The target is a phage protein from Neisseria.

Target sequence: MKINTNFDRSFLDALLYLKDNIENNFDANIISYISMKILNKYSSNFNEESRDIIMNLIAMDMGEEFKLSKDECLNLTKNLFDIVNKDD

Starting antibody Fv, numbered sequentially along each chain: VH: EVQLLESGGGVVQPGGSLRLSCAASGFSIRYKFFNWVRQAPGRGLEWVSAIRGFVSRTYYADSVKGRFTISRDNSKNTLYLQMNSLRAEDTAVYYCAKDTLFHRGGFARFHFAYWGQGTLVTVSS VL: DIVMTQSPLSLPVTPGEPASISCRSSQSLLDKNGLQLLDWYLQKPGQSPQLLIYLASRRFSGVPDRFSGSGSGTDFTLKISRVEAEDVGVYYCMQSLDLPYTFGQGTRLEIK

This is the structural model for those sequences.
């Protein structure tokens, strides 16, 4: 086994932190900021689809046409977790 | 390779309807942002409508609101523009354009990096 | 709606000479993060528009370094340091700060 690393758990913990803020601290600027920090730190963990997903969350603070509802953000996060779990 | 191909243009009488298609290849439209932009003959560019591949929210220029409907079918990797109650001033080449998010220094920004070849709509008596 | 005004509308240029195109917006294009939300597009004869410059000053991938953008707030400039025959076409600025996104009228660059 070569995957049990702090790196993998750290990425999962970051995604759980994002999900918690969507559920309990929902604000477009906060969610965009957290999402951006995750992509910057864990860029190698993203594939094309997961990058597309996180970019939608990053874009939330760019104007009214880019805002997402809490439910839409939770759906994106669910899809992101599905991708991460499938790769594992 | 990213490609967008519009189709469905033609000649139609005022009050008529057309549906434009924008077939995407080389990438999935799911989660992406798309716009329709039009250009009347000999005129400049005018933004018409926007859609996201993930959610159903849509946006329209005032000149087309209530008459045009943008949509997508992710299974066909295709975007649509349903145009109803067409007027002479809707005569134009219609382009679909894909937004590309730029990310620098912790900020994201959209710009129209990829355009289709366009399809001509002519509304005349 | 944000009005975008370009000048000149017609720009004949001798090959090898510089060219400059002005774009003015009816309100500041500075967003809350300090970004200037202005793009430049080129539409060559018979072609679709292509992106040249984004965020007022960033060259898009594959765009030659003879193209440069500058400006802030309401006043923006596209410069071509040495015009080549392939640069012929109509140049448009566009703002993406607010819906509806709006374009300038276009500047037609021609070789004289």
């Amino acid at each position: 086994m070569k995957i049990n690393t702090n790196f993998d758990r750290s990425f999962l913990d970051a995604l759980l932190y994002l999900k918690d803020n969507i559920e309990n601290n929902f604000d477009a600027n906060i969610i965009s900021y957290i999402s951006m920090k995750i992509l910057n730190k864990y860029s190698s963990n993203f594939n094309e689809e997961s990058r597309d997903i996180i970019m939608n969350l990053i874009a939330m603070d760019m104007g009214e046409e880019f805002k997402l509802s809490k439910d839409e953000c939770l759906n994106l996060t669910k899809n992101l977790f599905d991708i991460v779990n499938k790769d594992d | 390779e990213v490609q967008l191909l519009e189709s469905g243009g033609g000649v139609v009488q005022p009050g008529g309807s057309l549906r434009l298609s924008c077939a995407a290849s080389g990438f999935s439209i799911r989660y992406k942002f798309f716009n329709w932009v039009r250009q009347a003959p000999g005129r400049g560019l005018e933004w018409v409508s926007a859609i996201r591949g993930f959610v159903s929210r849509t946006y329209y220029a005032d000149s087309v609101k209530g008459r045009f409907t943008i949509s997508r079918d992710n299974s066909k990797n295709t975007l649509y523009l349903q145009m109803n109650s067409l007027r002479a001033e809707d005569t134009a080449v219609y382009y679909c354009a894909k937004d590309t998010l730029f990310h620098r220094g912790g900020f994201a920004r959209f710009h129209f990096a990829y355009w289709g070849q366009g399809t001509l709509v002519t509304v005349s008596s | 709606d944000i009005v975008m005004t370009q000048s000149p509308l017609s720009l004949p240029v001798t090959p090898g000479e510089p060219a400059s195109i002005s774009c003015r917006s009816s309100q500041s294009l500075l967003d809350k993060n300090g970004l200037q939300l202005l793009d430049w597009y080129l539409q060559k004869p018979g072609q679709s528009p292509q992106l040249l410059i984004y965020l007022a000053s960033r060259r898009f991938s594959g765009v030659p370094d003879r193209f440069s953008g500058s400006g802030s707030g309401t006043d923006f400039t596209l410069k071509i340091s040495r015009v080549e025959a392939e640069d012929v076409g109509v140049y448009y600025c566009m703002q993406s700060l607010d819906l509806p996104y709006t374009f300038g009228q276009g500047t037609r660059l021609e070789i004289k």

All structures and effects on binding here are a model's predictions, presumably reasonable but not measured.

The first mutant paired VH Tyr31→Phe with VL Leu99→Thr, and its predicted binding fell below that of the starting template. In CDR-H1, Phe31 kept tyrosine's packing against target Glu49, Asp52, Ile53 and Leu76 but, lacking the hydroxyl, lost the hydrogen bond to target Asn79. In CDR-L3, Thr99 only grazed target Glu65, where leucine had packed. Either loss could have mattered.

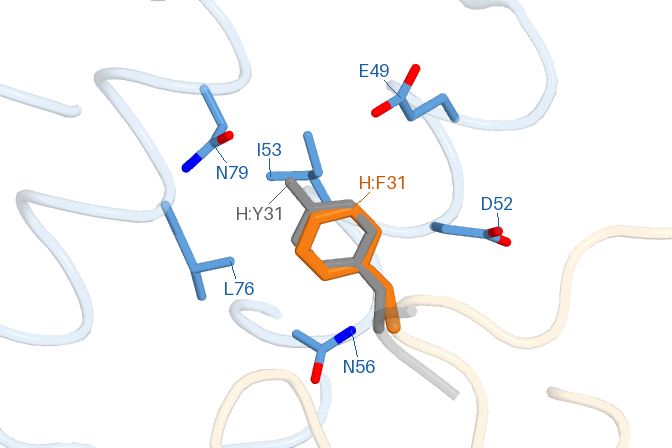
VH Tyr31→Phe near target Asp52 and Asn79, with the old side chain gray, the new one orange and target residues blue. The close-ups each come from a single predicted structure, whose polar contacts are dashed; only those that persist from model to model count as bonds in the text.

I'd call the next mutant, VH Arg52→Asn, Phe54→Leu, Arg57→Ser and Phe110→Leu, a heavy loser for predicted binding. In the template's CDR-H2, Arg52 hydrogen-bonded to target Asn56 and the Phe66 backbone, Phe54 lay against target Glu72, Asn75 and Leu76, and Arg57 formed a salt bridge with target Glu72. Shorter side chains probably could not reach these partners, though the mutant had no reliable pose to inspect.

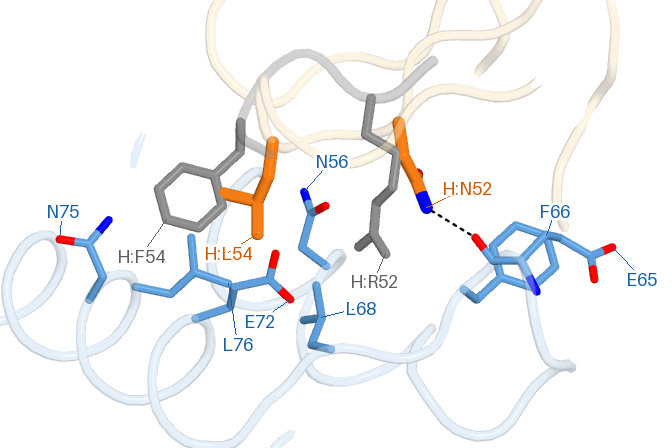
VH Arg52→Asn and Phe54→Leu beside target Asn56, Phe66, Glu72 and Leu76.

Once VH Arg52→Glu, Arg57→Lys, Arg109→Glu and Phe110→Tyr were in the sequence, expected affinity was far lower. Again the model could not place the antibody with confidence. Trading arginines for glutamates plausibly clashed with this acidic target surface, but the blame could not be assigned to one substitution.

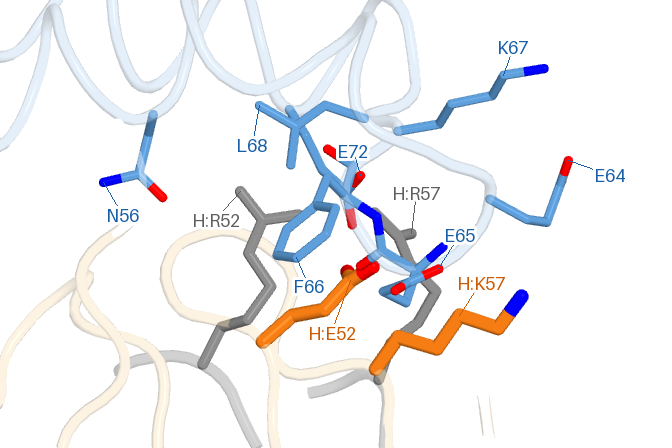
VH Arg52→Glu and Arg57→Lys, overlaid on the template's pose, near target Asn56, Phe66 and Glu72.

The predicted effect of VH Leu101→Tyr, Arg109→Ala and Phe110→Tyr with VL Asn33→Lys was an improvement, making this mutant the template. In CDR-H3, Tyr101 kept leucine's contact with target Met55, traded target Met62 for Arg51 and hydrogen-bonded to target Asp52. Tyr110 added target Met55 to phenylalanine's contacts with Ala59, Met62 and Phe66, while position 109 remained peripheral. In CDR-L1, Lys33 turned a glancing contact with target Asp61 into a salt bridge. Broader aromatic packing and complementary charge may both have helped.

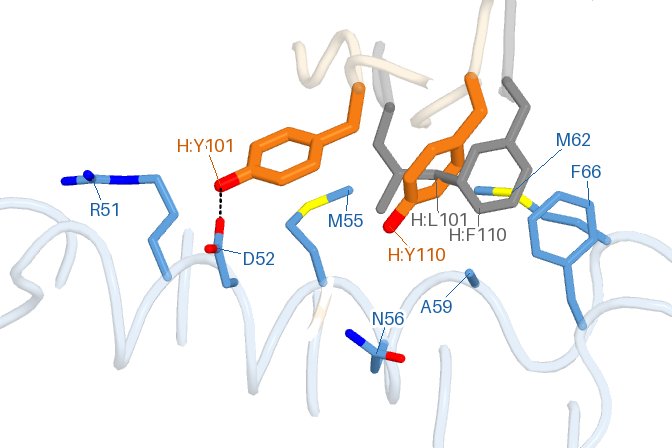
VH Phe110→Tyr and Leu101→Tyr among target Arg51, Asp52, Met55 and Met62.

I'd call VH Lys32→Asn with Arg104→Gly a predicted loser. In CDR-H1, lysine's salt bridge to target Asp52 became a neutral hydrogen bond, and VH Tyr101 lost its hold on target Arg51 and Asp52. Position 104 made no lasting contact either way, although both substitutions removed positive charge that probably suited this acidic target.

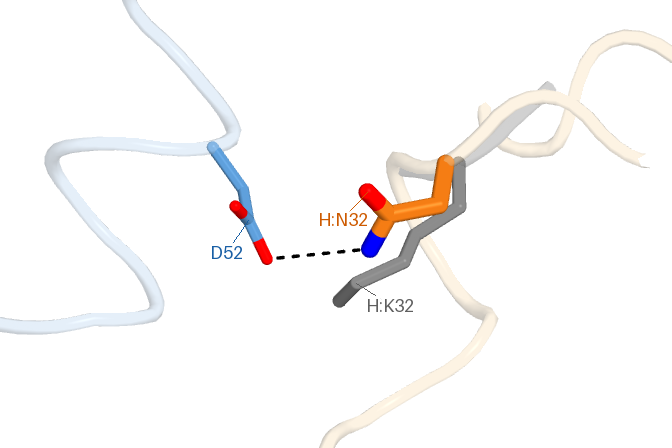
VH Lys32→Asn next to target Asp52.

With VH Lys32→Ser and Tyr59→Phe in place, computed affinity dropped sharply. Serine likewise offered target Asp52 only a hydrogen bond, and Phe59 in CDR-H2 still packed on target Glu65 but could not bond to its backbone. The pose shifted, and VH Arg57 lost its salt bridge to target Glu72, so the damage appeared to spread beyond the substituted sites.

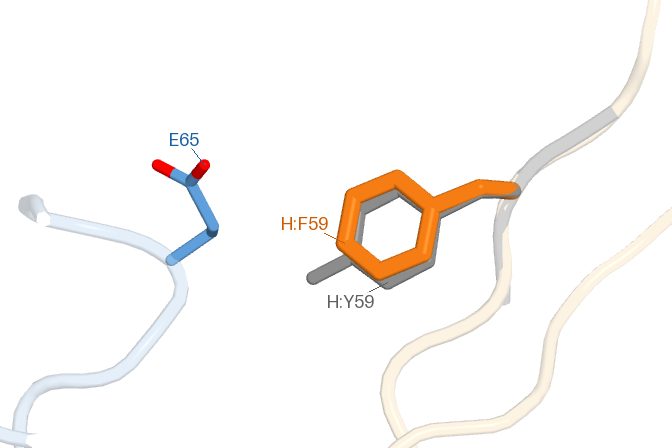
VH Tyr59→Phe at target Glu65, with the old binder overlaid on the new pose.

Judged against the template, VH Thr58→Ala, His103→Val, Gly106→Thr and Phe112→Ile improved predicted binding, and all were carried forward. His103 in CDR-H3 had packed on target Met36 and Leu39 and hydrogen-bonded to Asn40. Valine instead sat against target Met36 and Met55, a plausible fit for a small hydrophobic side chain. Thr106 only brushed target Met36, and positions 58 and 112 had no steady contact. Hydrogen bonds from VH Tyr101 to target Asp52 and VL Tyr101 to target Glu65 disappeared, so the contacts only partly explained the gain.

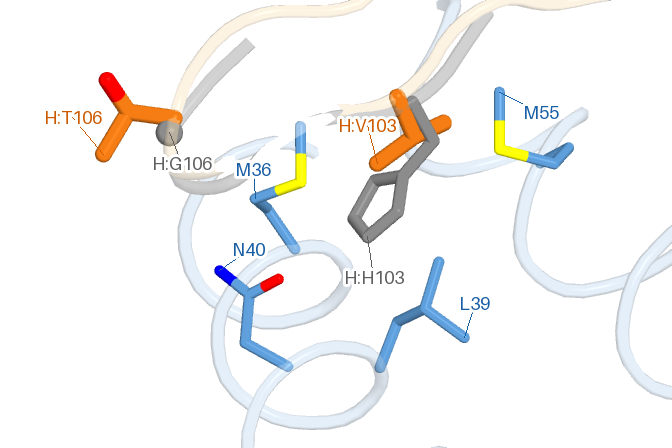
VH His103→Val and Gly106→Thr near target Met36, Asn40 and Met55.

I'd rate VH Phe27→Tyr, Phe54→Tyr, Thr106→Ser and Ala108→Met a big loser in the prediction. Tyr54 kept its packing on target Leu76 but slipped off Asn75, while positions 27 and 106 stayed marginal. Met108 in CDR-H3 packed against target Met55, Ile58, Ala59 and Met62, a patch alanine had hardly reached. The extra bulk may have crowded the interface, though the contacts did not clearly explain so large a drop.

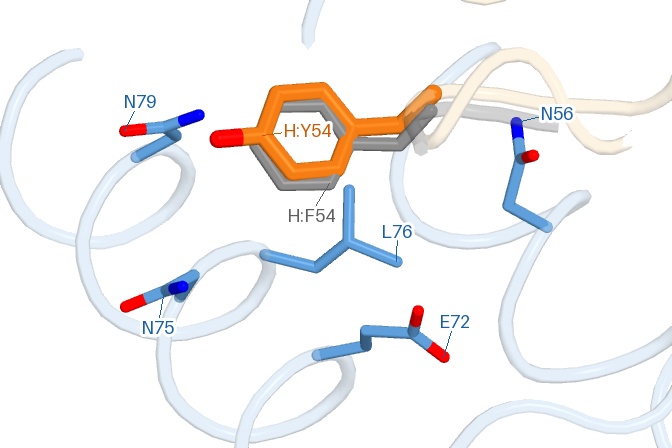
VH Phe54→Tyr beside target Glu72, Asn75 and Leu76.

Once VH Tyr31→Thr, Phe33→Asp and Tyr59→Phe and VL Leu99→Val were introduced, expected affinity was lower. Thr31 hydrogen-bonded to target Asp52 but no longer reached Leu76 or Asn79. Asp33 in CDR-H1 gave up phenylalanine's packing on target Asn56, Ala59 and Phe66, where a charge seemed a poor replacement for a ring. Phe59 again lost the bond to the target Glu65 backbone, while VL Val99 still packed on that residue.

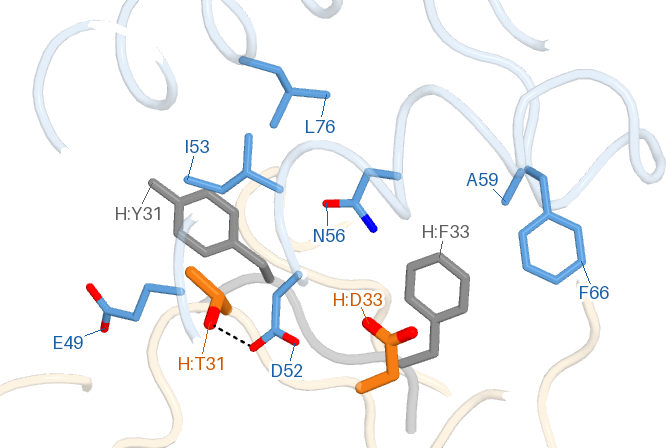
VH Tyr31→Thr and Phe33→Asp near target Asp52, Asn56, Phe66 and Leu76.

The modelled effect of VH Tyr101→Gly with Tyr110→Glu was a large reduction in binding. Both tyrosines had covered target Met55. Glycine scarcely met it and lost target Arg51, while glutamate retained only target Met62. Removing both rings probably left the methionine patch poorly covered, with a negative charge beside it.

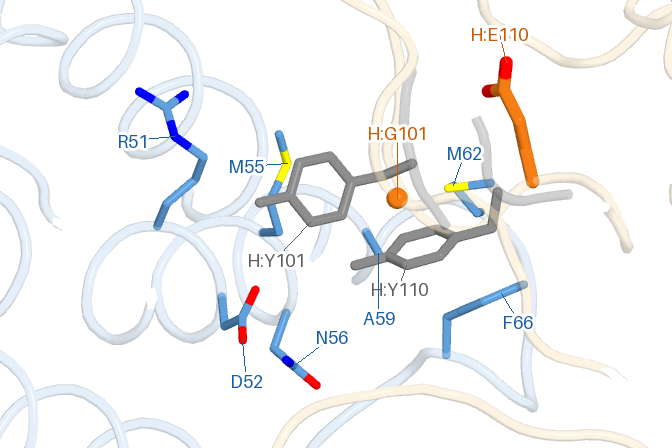
VH Tyr110→Glu and Tyr101→Gly around target Arg51, Met55 and Met62.

I'd call VH Val55→Thr with Ser56→Gly a predicted winner, and it became the template. Threonine packed on target Glu72 as valine had, and position 56 made no steady contact before or after. Nearby, VH Arg52 gained hydrogen bonds to target Asn56 and the Phe66 backbone, although VH Tyr59 lost its bond to the target Glu65 backbone. A more polar neighbor for the glutamate, or glycine's flexibility, may have let CDR-H2 settle better.

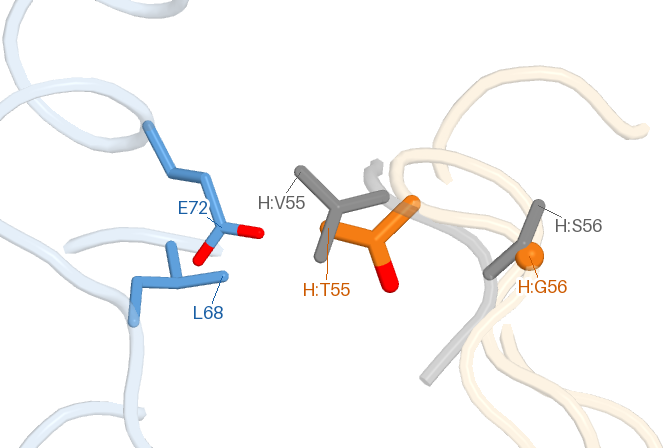
VH Val55→Thr and Ser56→Gly near target Leu68 and Glu72.

With VH Tyr31→Phe, Tyr59→Arg, Tyr101→Met and Ala108→Leu in the sequence, predicted affinity was much lower. Phe31 again lost the hydrogen bond to target Asn79. Arg59 hardly contacted target Glu65 despite its opposite charge, and Met101 held target Met55 but not Arg51. Leu108 packed on target Ile58, Ala59 and Met62 while VH Tyr110 lost target Met55, another hint of crowding.

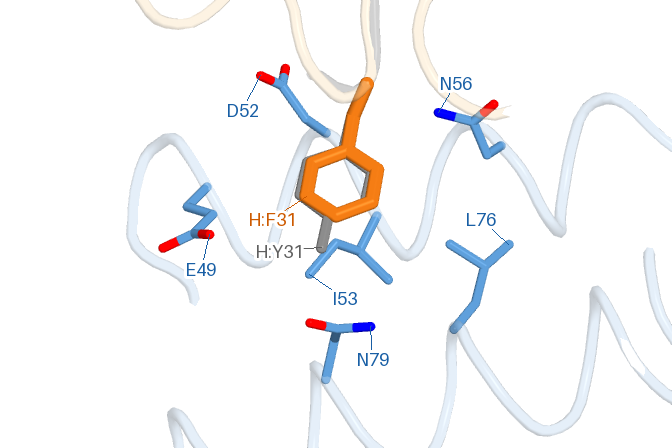
VH Tyr31→Phe among target Glu49, Asp52, Leu76 and Asn79.

The effect of VH Lys32→Tyr, Tyr101→Thr, Gly105→Ser and Phe107→Met was a steep fall in computed binding. No trustworthy pose emerged. In the template, Lys32 formed salt bridges with target Glu48 and Asp52, and Tyr101 packed on target Arg51 and Met55. Losing that charge and that ring seemed likelier causes than the changes at 105, a backbone contact, or the peripheral 107.

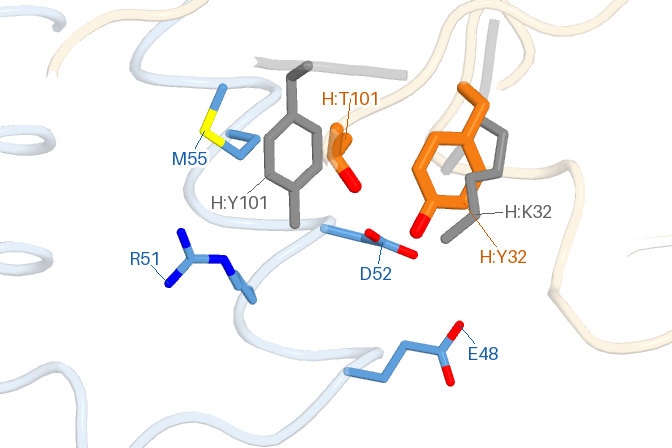
VH Lys32→Tyr and Tyr101→Thr, overlaid on the template's pose, near target Glu48, Asp52 and Met55.

I'd count VH Tyr31→Gln, Arg57→Lys, Tyr59→Phe and Gly105→Ser as a loser for expected binding. Gln31 lost target Glu49, Leu76 and Asn79. Lys57 kept arginine's charge but neither its salt bridge to target Glu72 nor its bond to the target Lys67 backbone, suggesting that the guanidinium's reach and shape mattered. Phe59 still packed on target Glu65, and Ser105 preserved the backbone bond to target Asn40.

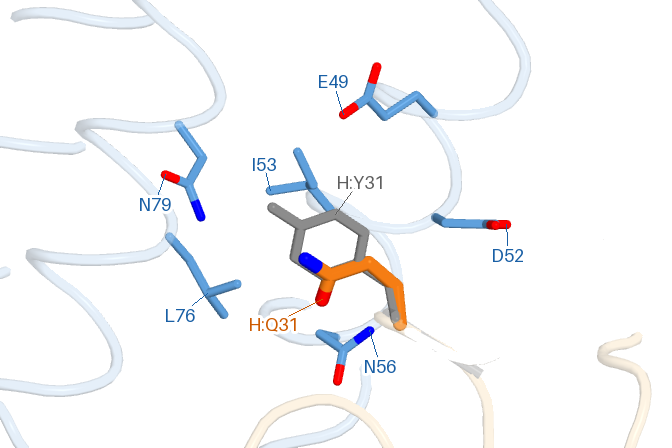
VH Tyr31→Gln near target Glu49, Ile53, Leu76 and Asn79.

Once VH Gly105→Glu and Phe107→Ala were in the sequence, predicted affinity was essentially unchanged, and the template stayed. Position 105 bonded to target Asn40 through its backbone, which glutamate could also supply. Position 107 only skimmed target Met36 with either side chain, so this part of CDR-H3 appeared tolerant.

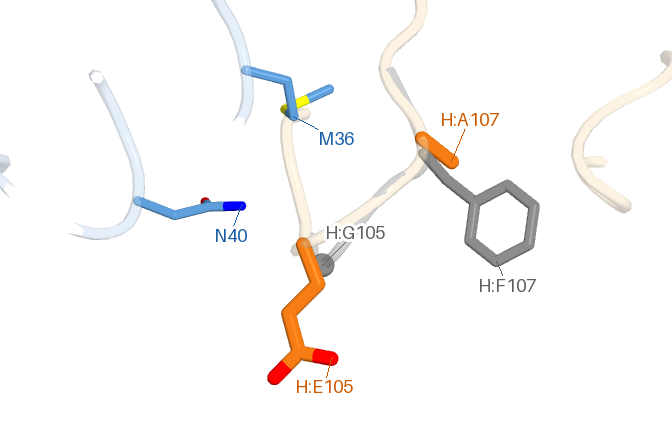
VH Gly105→Glu and Phe107→Ala beside target Met36 and Asn40.

The best design was therefore the template completed by VH Val55→Thr and Ser56→Gly. It also carried VH Thr58→Ala, Leu101→Tyr, His103→Val, Gly106→Thr, Arg109→Ala, Phe110→Tyr and Phe112→Ile, plus VL Asn33→Lys. Its interface was confidently modelled, and its predicted binding was far better than the start's.

Final sequence: VH: EVQLLESGGGVVQPGGSLRLSCAASGFSIRYKFFNWVRQAPGRGLEWVSAIRGFTGRAYYADSVKGRFTISRDNSKNTLYLQMNSLRAEDTAVYYCAKDTYFVRGTFAAYHIAYWGQGTLVTVSS VL: DIVMTQSPLSLPVTPGEPASISCRSSQSLLDKKGLQLLDWYLQKPGQSPQLLIYLASRRFSGVPDRFSGSGSGTDFTLKISRVEAEDVGVYYCMQSLDLPYTFGQGTRLEIK

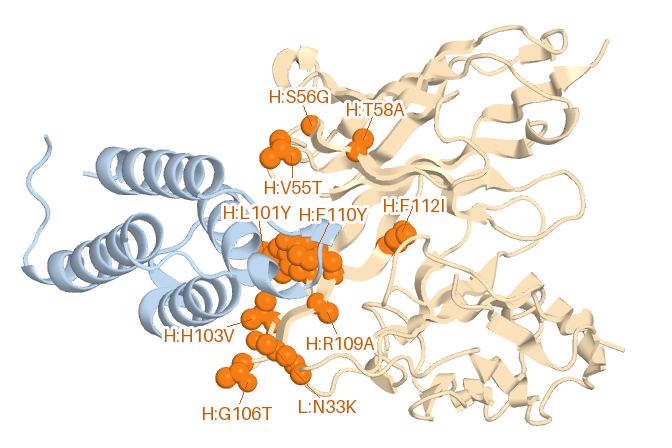
The final complex, with the target pale blue, the binder pale orange and side chains that differ from the start as orange spheres.

Although substitutions were never tested singly, the predictions favored positive charge facing the target's acidic residues: VH Lys32 at Glu48 and Asp52, VH Arg57 at Glu72, and VL Lys33 at Asp61. They also favored VH Arg52 bonding to target Asn56 and the Phe66 backbone, with Thr55 and Gly56 nearby.

For packing, they favored VH Tyr101, Tyr110 and Val103 over the target's methionines, VH Phe33 on target Phe66, VH Phe54 on target Leu76, and VH Tyr59 and VL Leu99 on target Glu65. VH Tyr31 supplied both a ring for packing and a hydroxyl for target Asn79.

The models argued against neutralizing VH Lys32, replacing the CDR-H2 arginines, exchanging interface rings for small or acidic residues, and enlarging VH Ala108, even when that added contacts.